Substitutions in a nanobody designed against a phosphopantetheine-binding protein

The target was a phosphopantetheine-binding protein from Kribbella flavida.

Target sequence: MEHLQQTWPDAFEETVRSLLPAYPAQQPLPPDASFRSVGLDSLGIMTLVMRLQQRFAVRFPPAVVAIANFETPAAAWRTVSAALDDNS

Starting nanobody, numbered sequentially rather than by an antibody scheme: QVQLVETGGGLVQTGGSLRLSCKASGRTFNFYAMGWFRQAPGKERDFVAKIGGLEGKTTYADSVKGRFTISRDNASNMVYLLMNNLKPEDTAVYYCAARDVARARRLGEDDYDYWGQGTQVTVSS

In silico complex, binder last:
């Protein structure tokens, strides 16, 4: 029954939740659900991109800044992870 | 759940060229870091080259720098290793490998998660 409750670090979770103030704090972020289904529009997704760059000290190239790469929490975390891995 | 298949190995004379291909399949290939490794008989597996998942930053072992080129085509899920000016010392089984960067960052690991079966490269004098 007990399993991993996070697929990403707290820093990522906090950043995403900062743009979802109405999303219940006790409810997990679904890794594969569209951000639009939890209340984040296209402008909100672009704000998320900017905050992730700031929080993780990474820069996404313009070709990487695409809806599909940030459409879900899992996709966004993978994109951040790739940026971090490239710098290491 | 990524499967990797290498092709393009074979027998080639010293000074020759080969291009290895690695076809990746799976639902989560985008932004994987990819690498080529090789293992000669009786030796440990050695790093050859790697290419990053985001911007394609490349890194090479000193022994192949200037002779080998790693590249990727994310649209076709292909990774390539172009090997020029081959030497007998390059004789080995070459393996393609993939690193799930999201999993590795979460777990703090540097290991590659998926490996192909390998393709033999033999460089004759």

All structures and binding outcomes described here were computed by structure prediction, and none was measured experimentally.

Round 1 combined F31L in the binder's CDR1 with R99K in CDR3, and the variant ranked better than the starting design. F31 had rested against target N69, R78 and A82, and the smaller leucine kept R78 and A82. K99 preserved the salt bridge to target D85. In CDR2, K50 gained a salt bridge to D85 and K57 a hydrogen bond to the backbone of target D86, while L54 lost its backbone hydrogen bond to D86. Better charge pairing around D85 may explain the gain, though neither substitution could be credited alone. Both were carried forward.

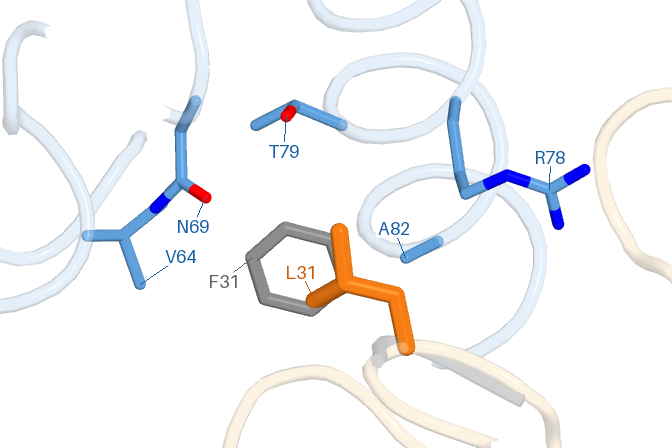
F31L beside target N69, R78 and A82, with the old side chain in gray, the new one in orange and target residues in blue. In every panel, a dashed line is a polar contact in that particular model; the discussion ignores those that don't recur across predictions.

In round 2, K50Y and A102Y together ranked far worse than the best design so far. Binder K50 had formed a salt bridge and a hydrogen bond with target D85, while A102 in CDR3 lay against target R78 and hydrogen-bonded through its backbone to W77. The variant could not be placed reliably on the target. Losing the charge or crowding the helix with a ring could each have been responsible.

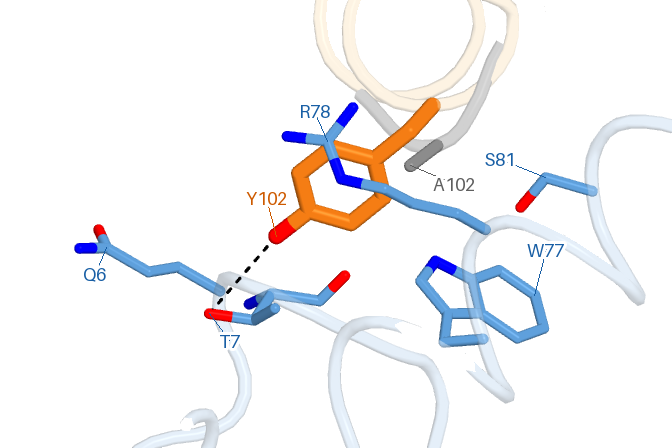
A102Y with target W77, R78 and S81.

Round 3 paired N30Y with K99R and came out far behind in the prediction. Binder N30 in CDR1 had only grazed target R78, and K99 had paired with D85. No dependable binding mode emerged. Arginine at 99 had made the same salt bridge in the starting design, so the earlier contacts did not explain the drop.

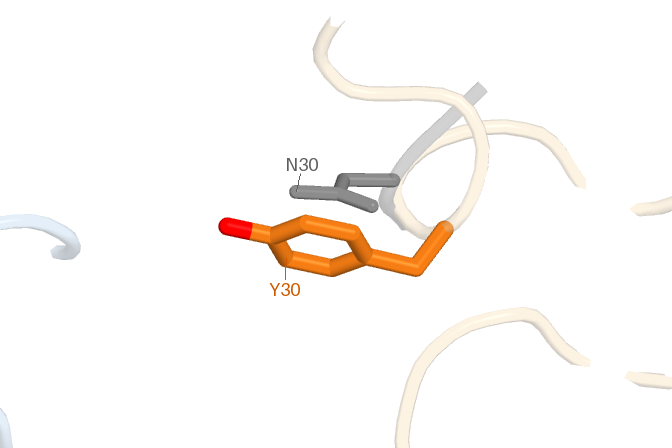
N30Y superimposed on the earlier design's pose, with no target residue near enough to be drawn.

V101N and A102L, in round 4, underperformed heavily in silico. Binder V101 had nestled against target S81, A82 and D85, next to A102 on the same helix, and the new complex was too uncertain to interpret. A polar amide at 101 or a longer side chain at 102 plausibly fitted this close approach poorly.

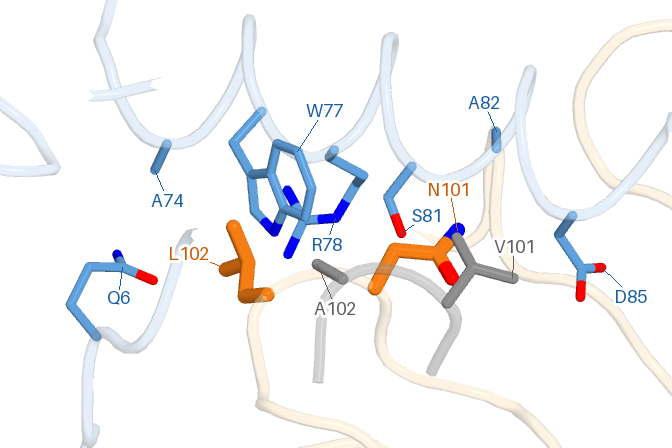
V101N and A102L with target W77, R78, S81, A82 and D85.

Round 5 introduced R105Q alone, which came out ahead in the prediction. In CDR3, R105 had lain along target W77, S81 and L84 and hydrogen-bonded to the L84 backbone. Glutamine gave up that bond but touched the same residues, suggesting that this partly nonpolar patch needed neither the length nor the charge of arginine. The variant became the best design so far.

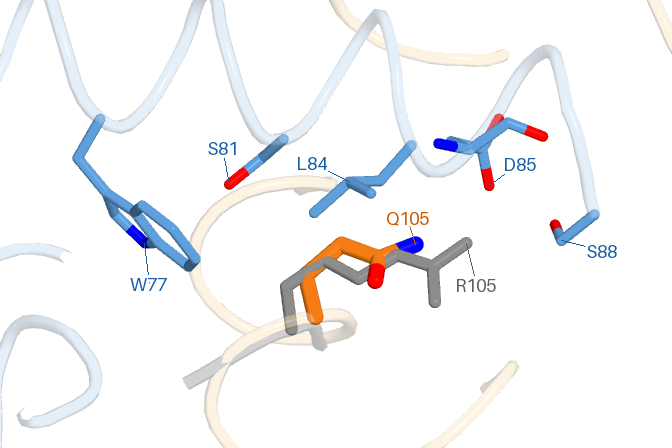
R105Q with target W77, S81 and L84.

With L31F and K99Y, round 6 ranked far worse. Binder L31 had contacted target R78 and A82, and K99 had supplied a positive charge to D85. The model found no trustworthy placement for the variant. Tyrosine cannot form that salt bridge, although the return to phenylalanine may also have contributed.

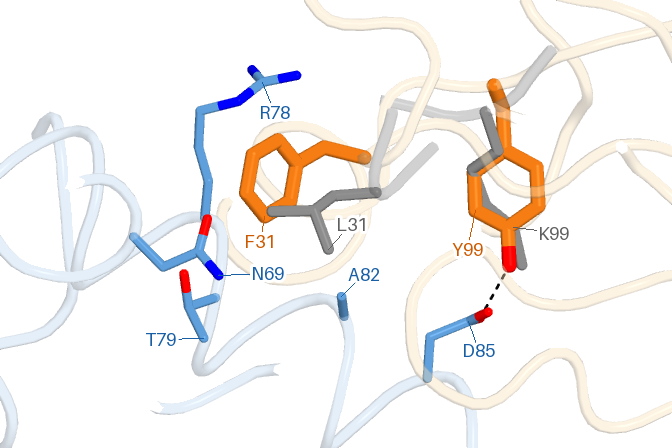
L31F and K99Y with target N69, R78, A82 and D85.

Round 7 tested G52K with A102P, and the pair fell far behind in the prediction. Binder G52 in CDR2 had been in marginal contact with target D86, and the variant's position on the target was unresolved. Proline lacks a backbone NH and might have disrupted the bond from binder 102 to target W77, while lysine added bulk where there had been no side chain.

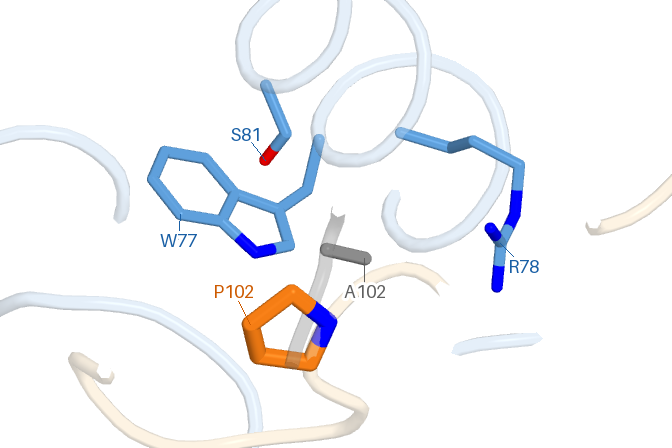
A102P overlaid on the earlier design's pose, near target W77, R78 and S81.

In round 8, G52P and R106K underperformed by a wide margin in silico. Binder R106 in CDR3 had stretched along target Q6, T7, W8 and P9 and hydrogen-bonded to the W8 backbone. No credible complex was obtained. Lysine keeps the charge but lacks arginine's flat, bond-rich tip, and proline could have distorted CDR2 near target D86.

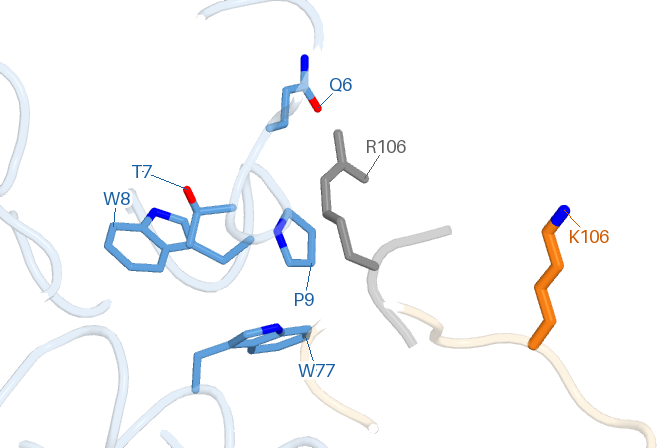
R106K placed on the earlier design's pose, near target Q6, T7, W8 and P9.

Round 9 made the single substitution Y32A, which ranked far worse. Binder Y32 in CDR1 had only brushed target R78, and alanine made no lasting contact. Elsewhere, the salt bridge from binder D100 to R78 disappeared, as did the hydrogen bond from K57 to target D86. The ring therefore probably helped hold the binding loops in position.

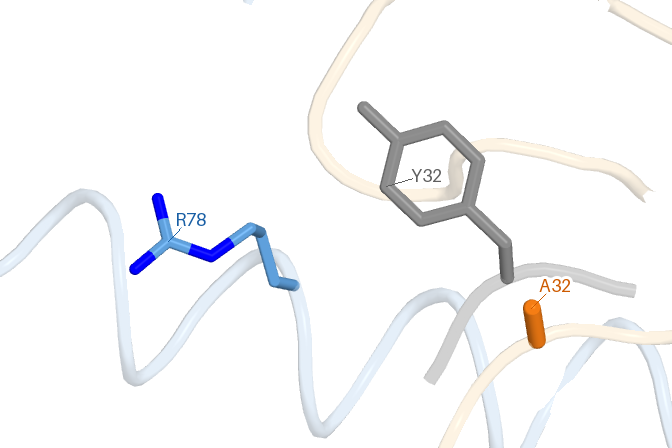
Y32A with target R78.

L31F returned with D110Y in round 10, and the variant came out far behind in the prediction. F31 regained target N69, and tyrosine removed a CDR3 negative charge near target D85 without making a stable contact itself. However, binder L54 lost target P61, K57 lost its hydrogen bond to D86, and Q105 lost W77. Any relief of charge repulsion was apparently outweighed.

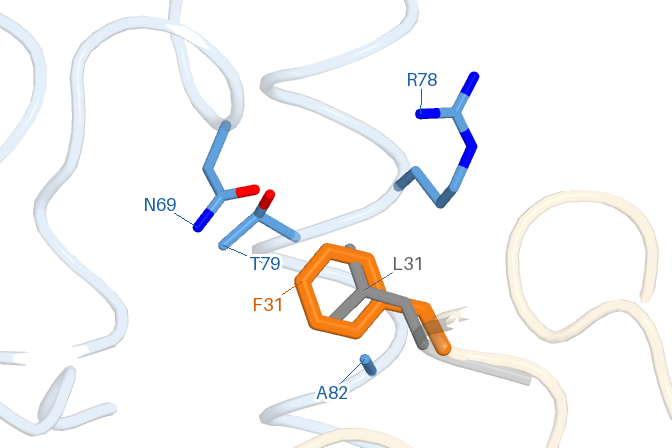
L31F with target N69, R78 and A82.

Round 11, with L31A and D110L, also ranked far worse. Alanine scarcely reached target R78, and L110 did not engage the target. The salt bridges from binder K50 to D85 and from D100 to R78 were lost, along with the contact between L54 and target P61. D110 may have supported the loop structure, but both of its replacements came with a change at 31, leaving its role uncertain.

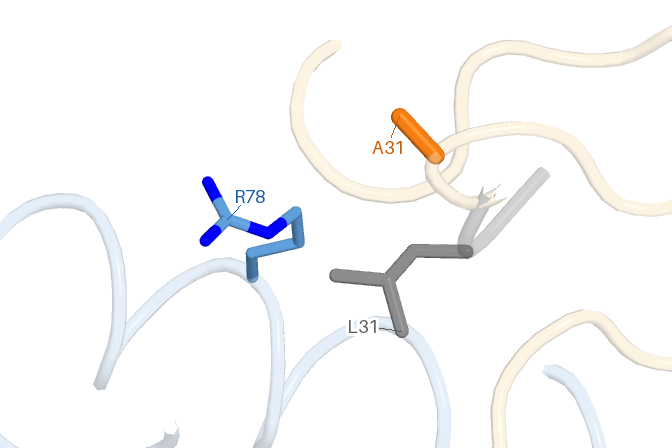
L31A near target R78, with the earlier binder superimposed on the new pose.

In round 12, F29W and Y32W outperformed the best design so far in silico. Binder position 29 made no persistent target contact before or after, and W32 skimmed target R78 as tyrosine had. The only new feature was binder R27 approaching the like-charged R78, so the contacts did not account for the gain. The larger rings may have braced CDR1, consistent with the cost of Y32A. Both substitutions were kept.

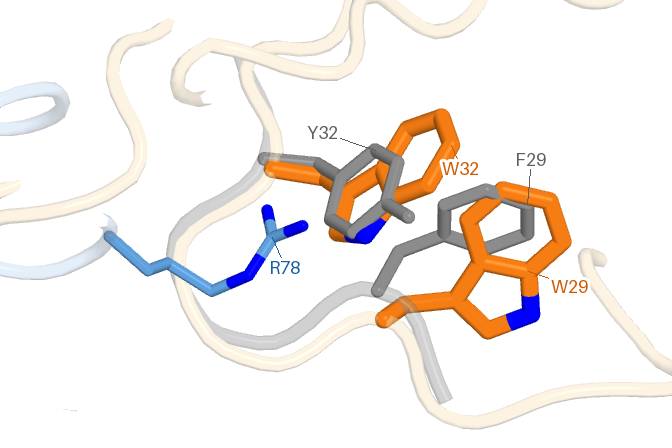
Y32W and F29W with target R78.

Round 13 combined L54K with D100E and ranked far worse. Binder L54 had covered target V64, A82 and A83, and D100 had paired with R78. The variant had no well-defined binding mode. A charged lysine would be expected to suit that nonpolar patch poorly, and the longer acid may have been misaligned with R78.

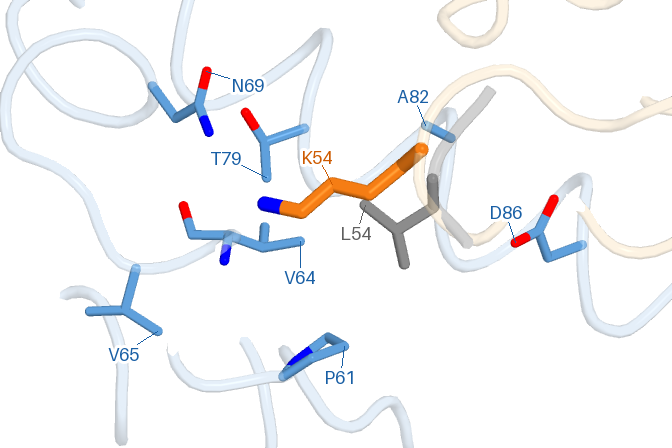
L54K overlaid on the earlier design's pose, near target P61, V64 and A82.

E55D and Q105I, in round 14, came out about level in the prediction. In CDR2, D55 still touched target P61 but lost the backbone hydrogen bond that E55 had made to D86, and its negative charge lay close to that aspartate. Binder I105 retained target W77, S81 and L84 and added D85. Neither substitution was adopted.

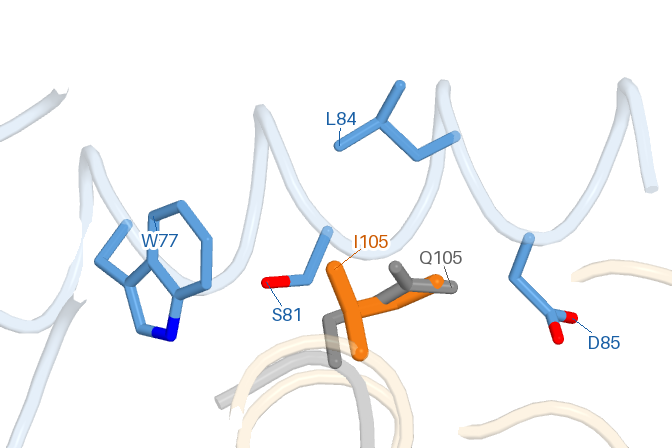
Q105I with target W77, S81, L84 and D85.

Round 15 tested E55D alone, and it too ranked about the same. Binder D55 again kept target P61 and lost the bond to D86, which thus seemed dispensable. By comparison with round 14, isoleucine at 105 was probably close to neutral as well. E55 was retained.

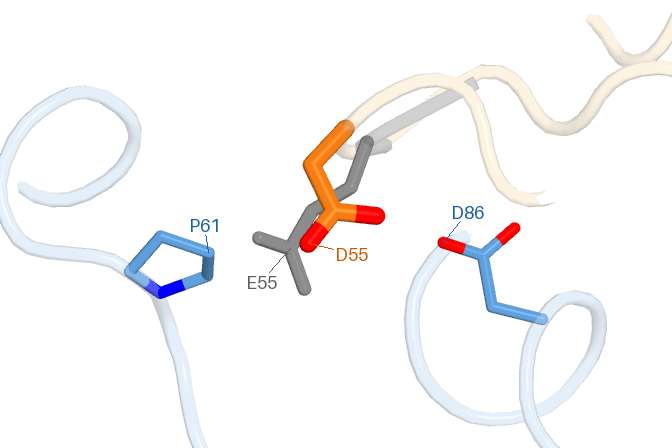
E55D with target P61 and D86.

In round 16, K50R and V101R underperformed severely in silico. Binder K50 and V101 had both contacted target D85, and the variant could not be positioned with confidence. Although arginine complements an aspartate in charge, it may have been too bulky, especially where valine had sat against target S81 and A82.

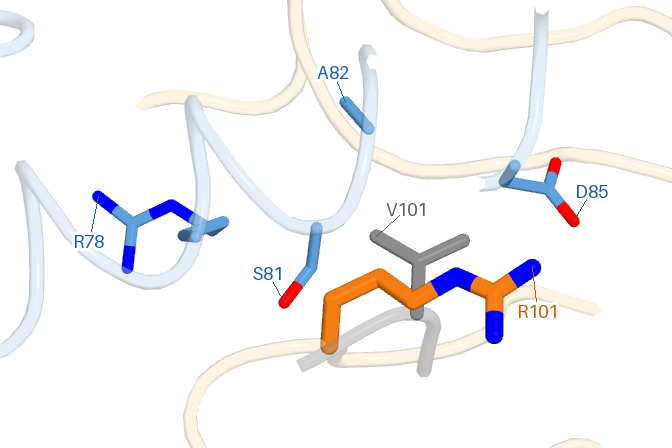
V101R with target S81, A82 and D85.

Round 17 isolated D100E, which ranked worse. Glutamate lost the salt bridge to target R78 and found no other steady partner, and binder R27 was no longer close to R78. Since the charge was unchanged, side-chain length probably mattered. The drop was smaller than in round 13, suggesting that L54K had added to that loss.

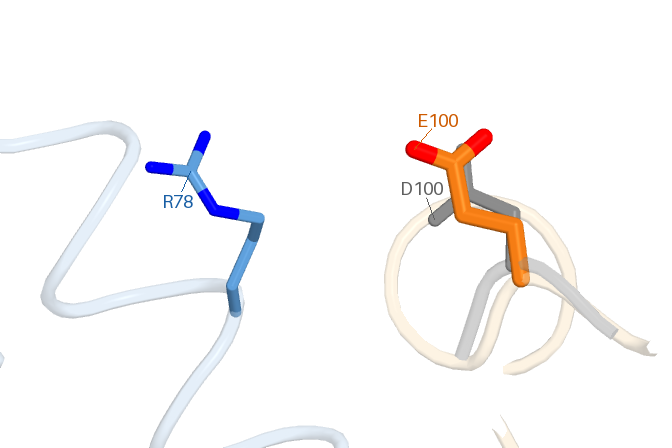
D100E with target R78.

The best design overall came from round 12 and carried F29W, F31L, Y32W, R99K and R105Q. It ranked far better than the starting nanobody, and its interface was predicted with confidence.

Final sequence: QVQLVETGGGLVQTGGSLRLSCKASGRTWNLWAMGWFRQAPGKERDFVAKIGGLEGKTTYADSVKGRFTISRDNASNMVYLLMNNLKPEDTAVYYCAAKDVARAQRLGEDDYDYWGQGTQVTVSS

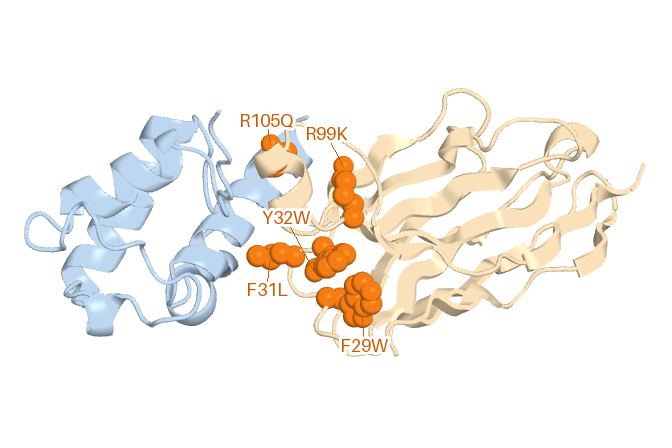
The final complex, with the target in pale blue, the binder in pale orange and side chains that differ from the start as orange spheres.

The predictions favored a binder that gripped the target helix from W77 to D86, with lysines at 50 and 99 facing D85 and aspartate at 100 facing R78. Nonpolar binder residues filled the space around these pairs, with L31 and L54 near target A82, and compact V101 and A102 against the helix. Binder R106 reached the target's Q6 to W8 loop. An aromatic ring was preferred at 32, glutamine or isoleucine served at 105, and either acid was tolerated at 55.

The clearest changes to avoid were trimming position 32 to alanine and lengthening D100. Variants that enlarged A102, replaced K50, G52, V101 or D110, or put a charge at 54 also fared poorly in the predictions, though each carried a second substitution that may have shared the blame.